A minibinder against a universal stress protein

The target was a universal stress protein, with the sequence: MYNTIMVAFDGSASSKHALDEALKIAKANGAQVAVVYVVDRSALFAYAGRFDPQALVDELRRDGIDALRAAEHAIRQASVNGDTGLVETDGLGEDVAARLQRYANEHDVDLAVVGTHGRRGIQRMLLGSVAERFVRRACCPVLLIRGERAPASSDVGSGADA

The starting design was a minibinder of 67 residues: MSKEELDKVIEKFMKAMREGKLDAVAVNKKKGIFLIRFPDGSFARIDSPDAELEPIDEWEFLRVIVQ

Co-folded model of the target and the binder:
Amino acid sequence: MYNTIMVAFDGSASSKHALDEALKIAKANGAQVAVVYVVDRSALFAYAGRFDPQALVDELRRDGIDALRAAEHAIRQASVNGDTGLVETDGLGEDVAARLQRYANEHDVDLAVVGTHGRRGIQRMLLGSVAERFVRRACCPVLLIRGERAPASSDVGSGADA
Amino acid sequence: MSKEELDKVIEKFMKAMREGKLDAVAVNKKKGIFLIRFPDGSFARIDSPDAELEPIDEWEFLRVIVQ
Repeated sequence: MYNTIMVAFDGSASSKHALDEALKIAKANGAQVAVVYVVDRSALFAYAGRFDPQALVDELRRDGIDALRAAEHAIRQASVNGDTGLVETDGLGEDVAARLQRYANEHDVDLAVVGTHGRRGIQRMLLGSVAERFVRRACCPVLLIRGERAPASSDVGSGADA
Repeated sequence: MSKEELDKVIEKFMKAMREGKLDAVAVNKKKGIFLIRFPDGSFARIDSPDAELEPIDEWEFLRVIVQ
């Protein structure tokens, strides 16, 4: 059937939830998972003159590497075939959604799984606008996962532990 | 479903997700199919902007996304 499920990952609660969903689907279908973290180099232009651009890129890369280690652990715990990838936008106007589409094309992705929310201070690239832009341009099926689980309750009436 | 209709349905579901009314949406633009998971754990399918929601189960949700 389908062989490759891409997960857009930024280490946020939203993207971790999206990864968990993708792993369930991959296991049920015998598919492999490709977890992709995008370093958005276009953000450097917004900060030109305020920060050292190379130090900012290096920090984004380190954050991505750390996030992907958690994803690697989750893949192993689920006993699903998979790999992780740190990729970067091309710095010539490519946004995160376009970079994800380029990855999906290059790797023959059959399903893309994307969280709809990022948390402030984790990653900007998986905020709702990225998810919306990606679904509008994607050439494969897309599963959008609402990233925010209510940590205090899920509206099930049990409250604290739902 | 036309591209314009698809875009409108996508926008509608994105809004509903932001408002917490949906937990997940699967979009197959080639087939014009949308699969929905609600917060109460139920699932539905819609394959046109005017169609009634068709209840489905979790296995149907998982299989149709990957196909």

All structures and effects reported here came from computational prediction rather than measurement, and real binding may differ.

The binder laid its first strand alongside a target strand, with D23, V25 and V27 forming backbone hydrogen bonds to target R146, L144 and V142, respectively. On its first helix, D7 made a salt bridge with target R136, M14 rested on target E132, and M17 lay against target T116, L144, I145 and R146. Binder K29 hydrogen-bonded to the backbone of target V135, R136 and A138, and binder R37 paired with target E21. From the second helix, F61, L62, I65 and V66 covered a largely nonpolar patch comprising target Y2, I25, N29, L111 and L143.

This design was the first parent sequence. Each binder mutant was compared with the parent sequence of the moment, meaning the best design so far.

1. E19D+L62V was predicted to weaken binding and was not kept. Position 19 made no lasting contact as either acid. At position 62, valine still met target I25, as leucine had. The shorter, β-branched side chain may have fitted less snugly or suited the helix less well, but the contacts showed no clear cause.

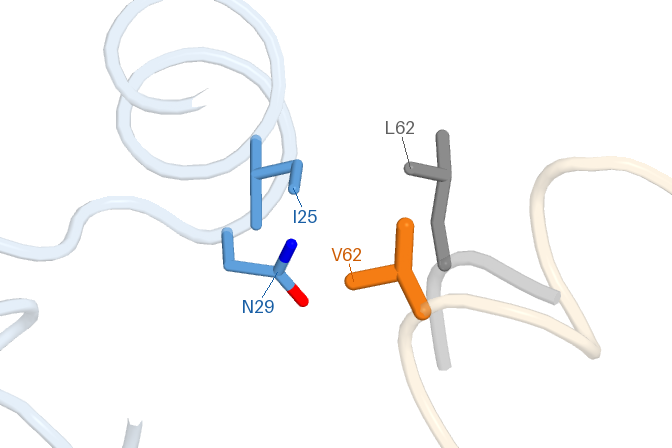
L62V beside target I25 and N29, with the old side chain in gray, the new one in orange and target residues in blue. Only one of the repeated predictions is pictured each time, with dashes for its possible hydrogen bonds; the discussion ignores those that don't recur across predictions.

2. M17L+E19D left predicted binding about the same, and the parent sequence stood. Leucine retained only target L144 from methionine's broader footprint and lost the backbone hydrogen bond to target R146, yet seemed an adequate nonpolar substitute. D19 again stayed clear of the target, and its tolerance here pointed to L62V as the likelier liability in mutant 1.

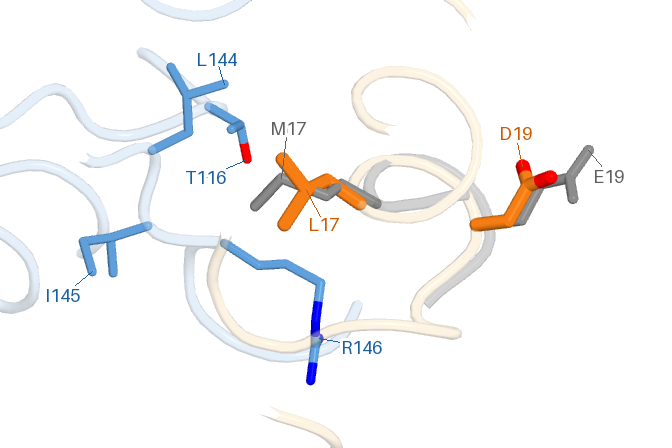
M17L+E19D with target T116, L144, I145 and R146.

3. For R18H+R37N, the predicted effect was negative. Binder R18 had only grazed target E132, whereas R37 had formed a salt bridge with target E21. Neither replacement engaged the target. Loss of the ion pair, which a short, neutral asparagine cannot supply, was the more plausible cause, although the mutations were not separated.

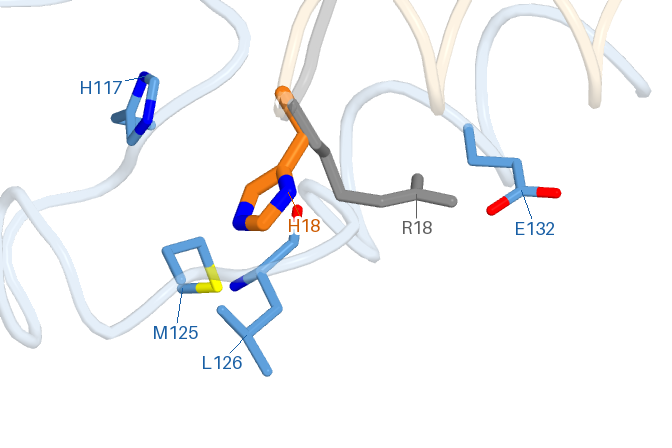
R18H with target H117, M125, L126 and E132.

4. M17L+V66L was predicted to be tolerated, with too little change to replace the parent sequence. L17 again met only target L144. At position 66, leucine gave up valine's packing and backbone hydrogen bond with target Y2, kept target N29, and reached target I5, I25 and L111. The added nonpolar contact may simply have balanced what was lost.

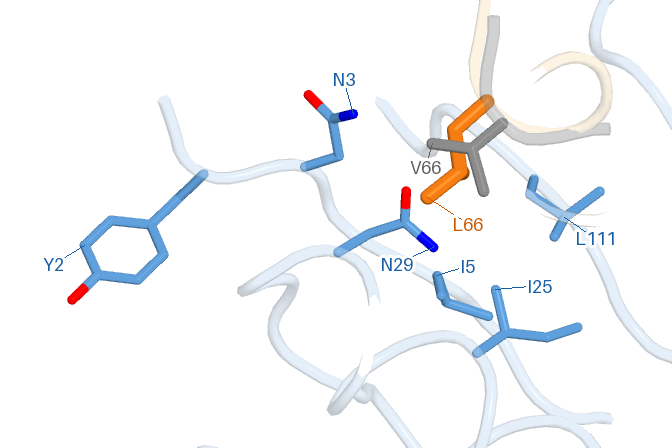
V66L among target Y2, N3, I5, I25, N29 and L111.

5. V9G+M17L+D57S was predicted to strengthen binding and became the parent sequence. L17 now lay against target T116, L144 and R146, covering much of methionine's site, and binder I65 gained contact with target I25. Positions 9 and 57 had no persistent contact before or after. Since M17L had brought no gain earlier, these other mutations may have adjusted how the helices settled, but none could be credited alone.

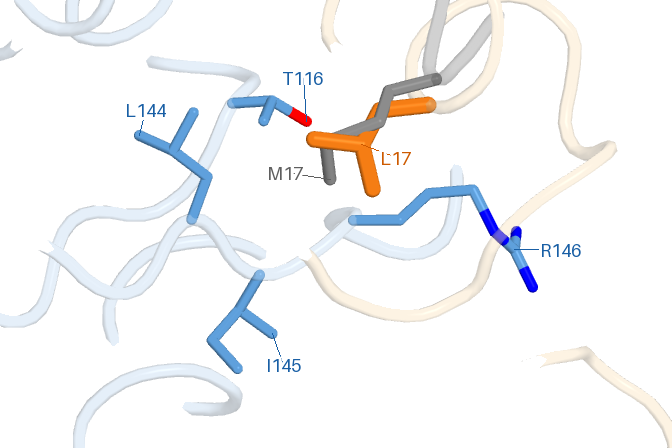
M17L against target T116, L144, I145 and R146.

6. With L17V+G20A, predicted binding was weaker. Valine kept target T116 and R146 but fell short of L144. Alanine leaned on target R146 and R149, where glycine had only brushed R146. Elsewhere, binder I10 gained target V135, but L62 lost a backbone hydrogen bond to target N29 and I65 left target I25. The new contacts apparently did not repay the losses along both helices.

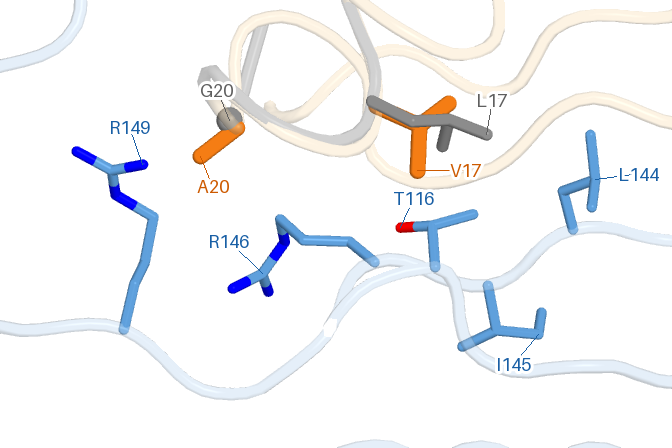
L17V+G20A with target T116, L144, I145, R146 and R149, the old binder superimposed on the new pose.

7. L17R+I65F was predicted to destabilize the complex greatly. Arginine hydrogen-bonded to target T116 but abandoned L144 and R146. Phenylalanine kept target L111 while exchanging I25 and L143 for P141, and binder I10 again reached target V135. A positive charge near target R146 and a rigid ring in place of isoleucine could each have contributed.

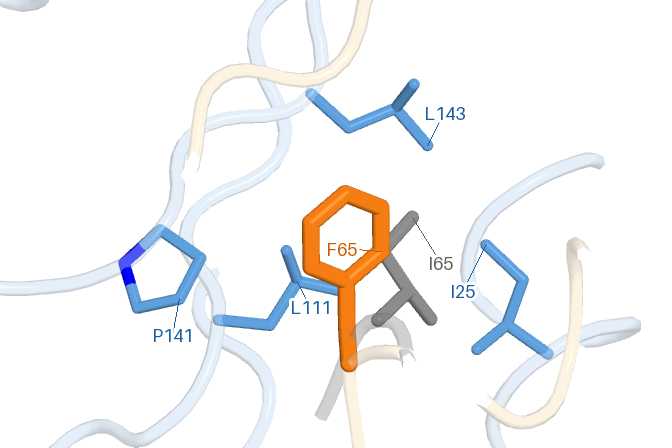
I65F with target I25, L111, P141 and L143.

8. L17Q+L22Q was predicted to be damaging. Q17 lost target T116 but stayed against L144 and R146, adding a hydrogen bond to the L144 backbone. Position 22 remained at the fringe of target R146, while binder I10 and V25 gained packing on target V135 and L144. The contacts alone did not explain the decline, which may have reflected the cost of removing water from a polar amide.

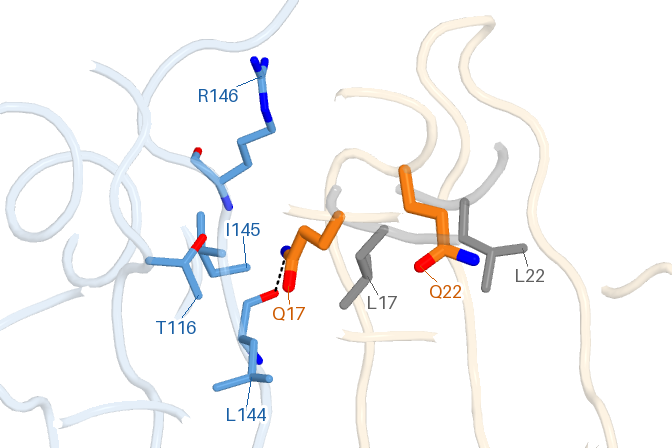
L17Q+L22Q near target T116, L144, I145 and R146.

9. The predicted effect of D7E+A26G was roughly neutral, and neither mutation was carried forward. Glutamate preserved the salt bridge to target R136. Glycine only skimmed target V142 and L143, where alanine had rested on L143, and binder I65 also lost that leucine. Close packing on target L143 thus seemed dispensable in this setting.

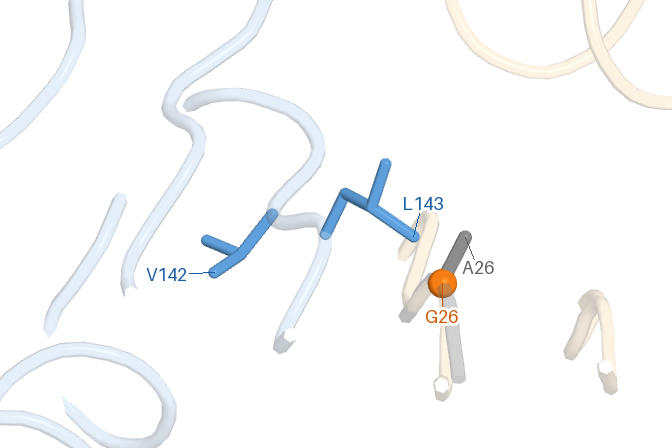
A26G beside target V142 and L143.

10. K29I+R63M was predicted to weaken binding. Lysine had donated hydrogen bonds to the backbone of target V135, R136 and A138, and arginine to that of target A28. Both sites lie at helix ends, where exposed carbonyls welcome positively charged donors. The nonpolar replacements made only glancing contact, so the lost bonds were a likely cause. Binder I65 also left target I25, although F61 gained target L143.

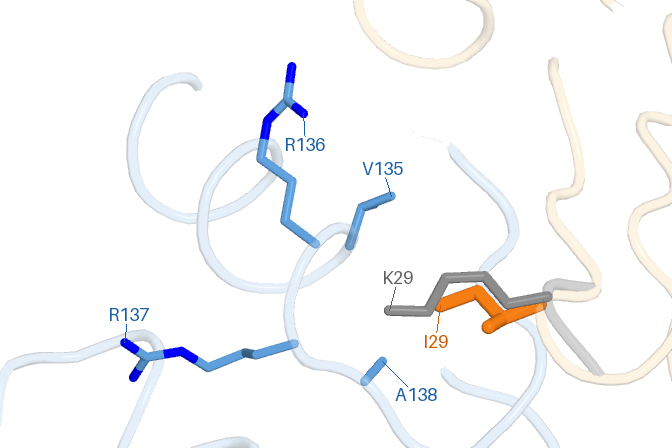
K29I with target V135, R136, R137 and A138.

11. For I10M+R37Y+L62D, predicted binding was far weaker. Position 10 moved from target R136 to V135, and tyrosine forfeited the salt bridge to target E21. Binder L62 had covered target I25 and A28 and made a backbone hydrogen bond to target N29, but aspartate scarcely reached them. Placing a charge beside this nonpolar surface probably compounded the loss of the ion pair.

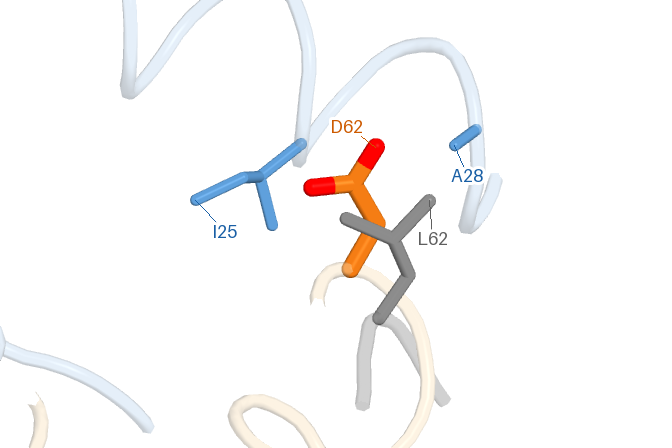
L62D beside target I25 and A28.

12. F61Y+R63P was predicted to destabilize the complex. Tyrosine lost phenylalanine's faint contact with target L143, and proline lost arginine's hydrogen bond to the backbone of target A28. The binder shifted, with L62 losing its bond to target N29 and I65 leaving target I25 and L111. Proline, which lacks the amide hydrogen that a helix relies on, may have distorted the second helix.

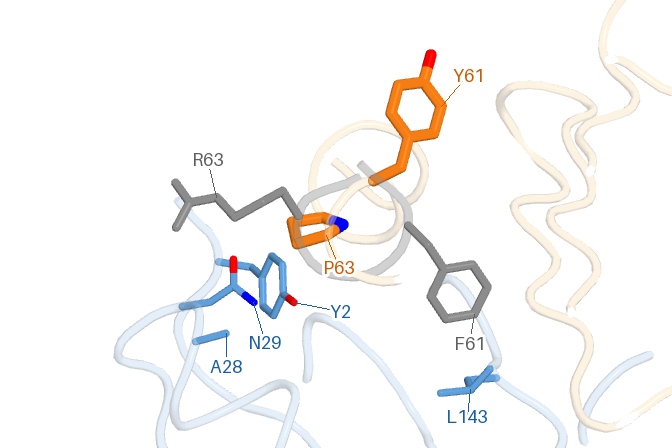
F61Y+R63P with target Y2, A28, N29 and L143.

13. K29L+R63Y+V66Y had a negative predicted effect. L29 rested on target R136 without lysine's hydrogen bonds, and Y63 lost the bond to target A28. Y66 left target L111 for Y2 and I25, forming hydrogen bonds to target Y2 and N29. As in mutant 10, removing the donors at positions 29 and 63 plausibly outweighed the gains elsewhere.

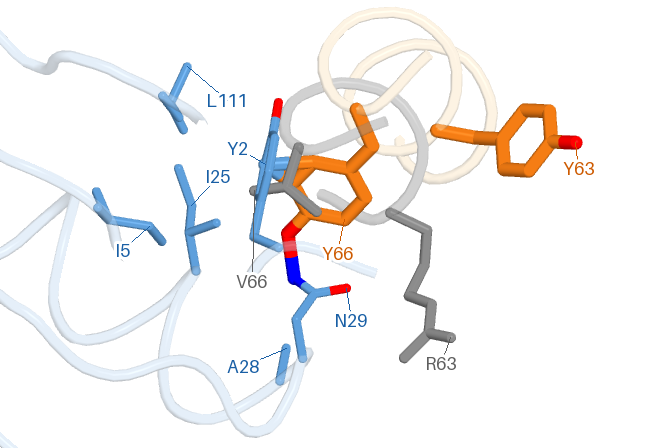
R63Y+V66Y with target Y2, I5, I25, A28, N29 and L111.

14. R18E+N28H was predicted to be advantageous, and this mutant succeeded mutant 5 as the parent sequence. R18 had made no lasting contact, whereas glutamate lightly touched target R146. Histidine lay on target P141, as asparagine had, and binder I65 lost target L143. The charge reversal may have complemented the target arginine, or the histidine ring may have fitted the proline better, but no salt bridge appeared and neither mutation was tested alone.

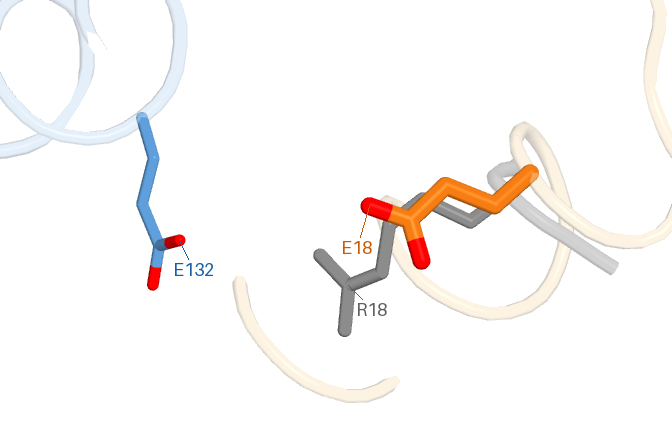
R18E shown with target E132.

15. D7E+I46V+V66L left predicted binding essentially unchanged and was not adopted. E7 kept the salt bridge to target R136 and also packed against it, while position 46 stayed out of the interface. L66 added target I25 to valine's contacts with target I5, N29 and L111. As in mutant 4, this patch seemed to accept either aliphatic residue.

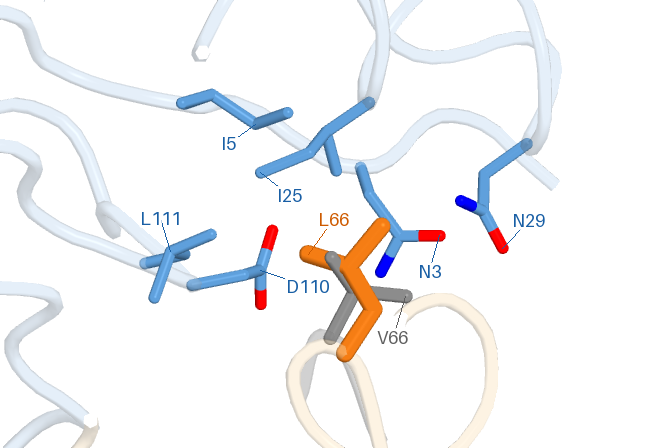
V66L among target N3, I5, I25, N29, D110 and L111.

16. L17D+D23W+V66H was predicted to be severely damaging. The binder could not be placed reliably, so its new contacts were unknown. In the parent sequence, L17 had lain on target L144 and R146, D23 had paired with the backbone of target R146, and V66 had met target I5, N29 and L111. Making both nonpolar positions more polar while adding bulk to the strand may have disrupted several regions at once.

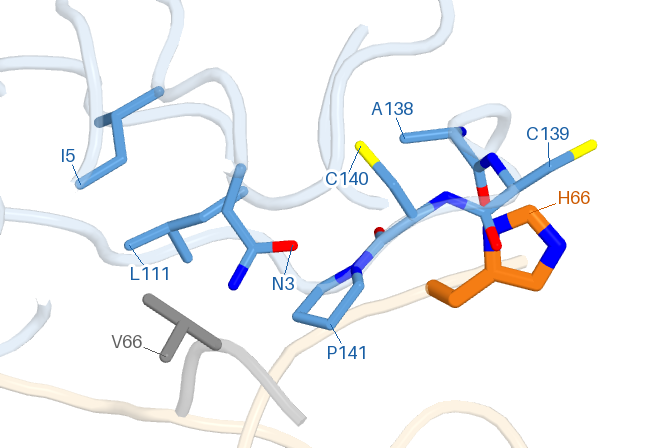
V66H with target N3, I5, L111, A138, C139, C140 and P141, the mutant superimposed on the earlier design's pose.

17. D7E+I33V was predicted to be tolerated without benefit, leaving the parent sequence in place. Position 33 did not engage the target as either residue. Glutamate once more maintained the salt bridge with target R136, suggesting that this flexible arginine could accommodate an acid of either length.

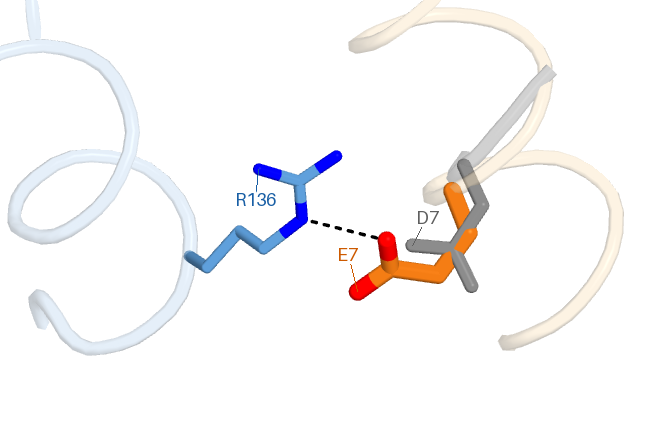
D7E beside target R136.

18. With L17Y+V25M+R63K, predicted binding was weaker. Tyrosine kept leucine's contacts, added target T116 and I145, and hydrogen-bonded to T116 and the backbone of I145 and R146. M25 retained its strand pairing and packed against target L144, while K63 bonded to the backbone of target A28, which arginine had only grazed in this parent sequence. Binder V66, however, exchanged target I5 and L111 for N3. The added bulk may have unsettled the second helix, since the richer local contacts did not account for the result.

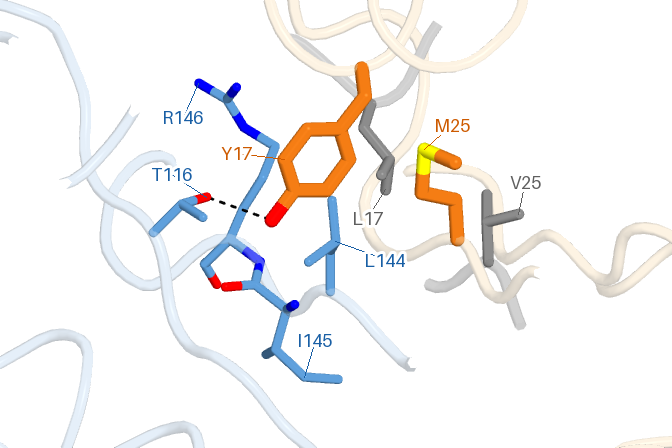
L17Y+V25M against target T116, L144, I145 and R146.

19. L17Y+E19Y+V66T was predicted to weaken binding sharply. Y17 repeated its extensive contacts, and Y19 stayed clear of the target. Threonine hydrogen-bonded to target N3 and N29 but lost valine's packing on target I5 and L111, and binder I65 left target I25. Replacing a methyl group with a hydroxyl on this nonpolar patch may have added to any penalty from Y17.

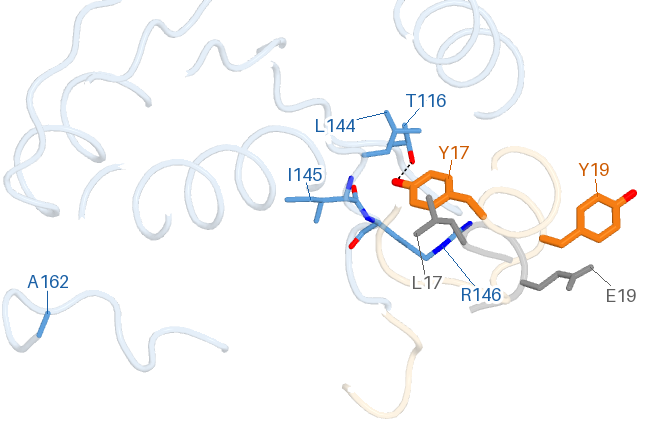
L17Y+E19Y with target T116, L144, I145, R146 and A162.

The best design overall was mutant 14, which carried V9G+M17L+R18E+N28H+D57S relative to the start. Its interface was modelled with confidence, and its predicted binding was far stronger than that of the starting design. Its sequence was: MSKEELDKGIEKFMKALEEGKLDAVAVHKKKGIFLIRFPDGSFARIDSPDAELEPISEWEFLRVIVQ

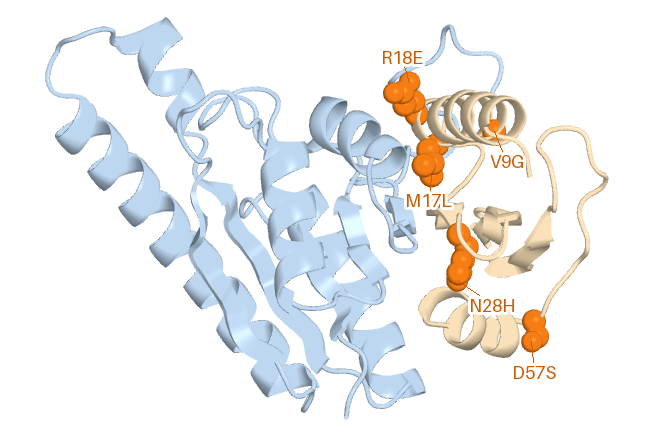
The final complex, with the target in pale blue, the binder in pale orange and side chains that differ from the start as orange spheres.

The predictions favored a binder that paired its strand, through positions 23, 25 and 27, with the backbone of target R146, L144 and V142, and supported that pairing with aliphatic side chains of moderate size. Leucine or methionine suited binder position 17, beside target L144. On the second helix, L62, I65 and either valine or leucine at 66 suited the patch around target I5, I25 and L111. The favored polar partners were an acid at position 7 for target R136, arginine at 37 for target E21, and lysine at 29 for the backbone at the end of a target helix. Binder G9, S57, E18 and H28 accompanied the gains, although their separate roles remained unresolved.

The predictions disfavored mutants with a smaller, polar, charged or aromatic residue at 17, a shortened or charged residue at 62, phenylalanine at 65, a polar residue at 66, or proline within the second helix, as well as those lacking K29 or R37. These preferences were inferred from combined mutations. Across them, extra hydrogen bonds did not improve predicted binding when the existing nonpolar packing or charged anchors were given up.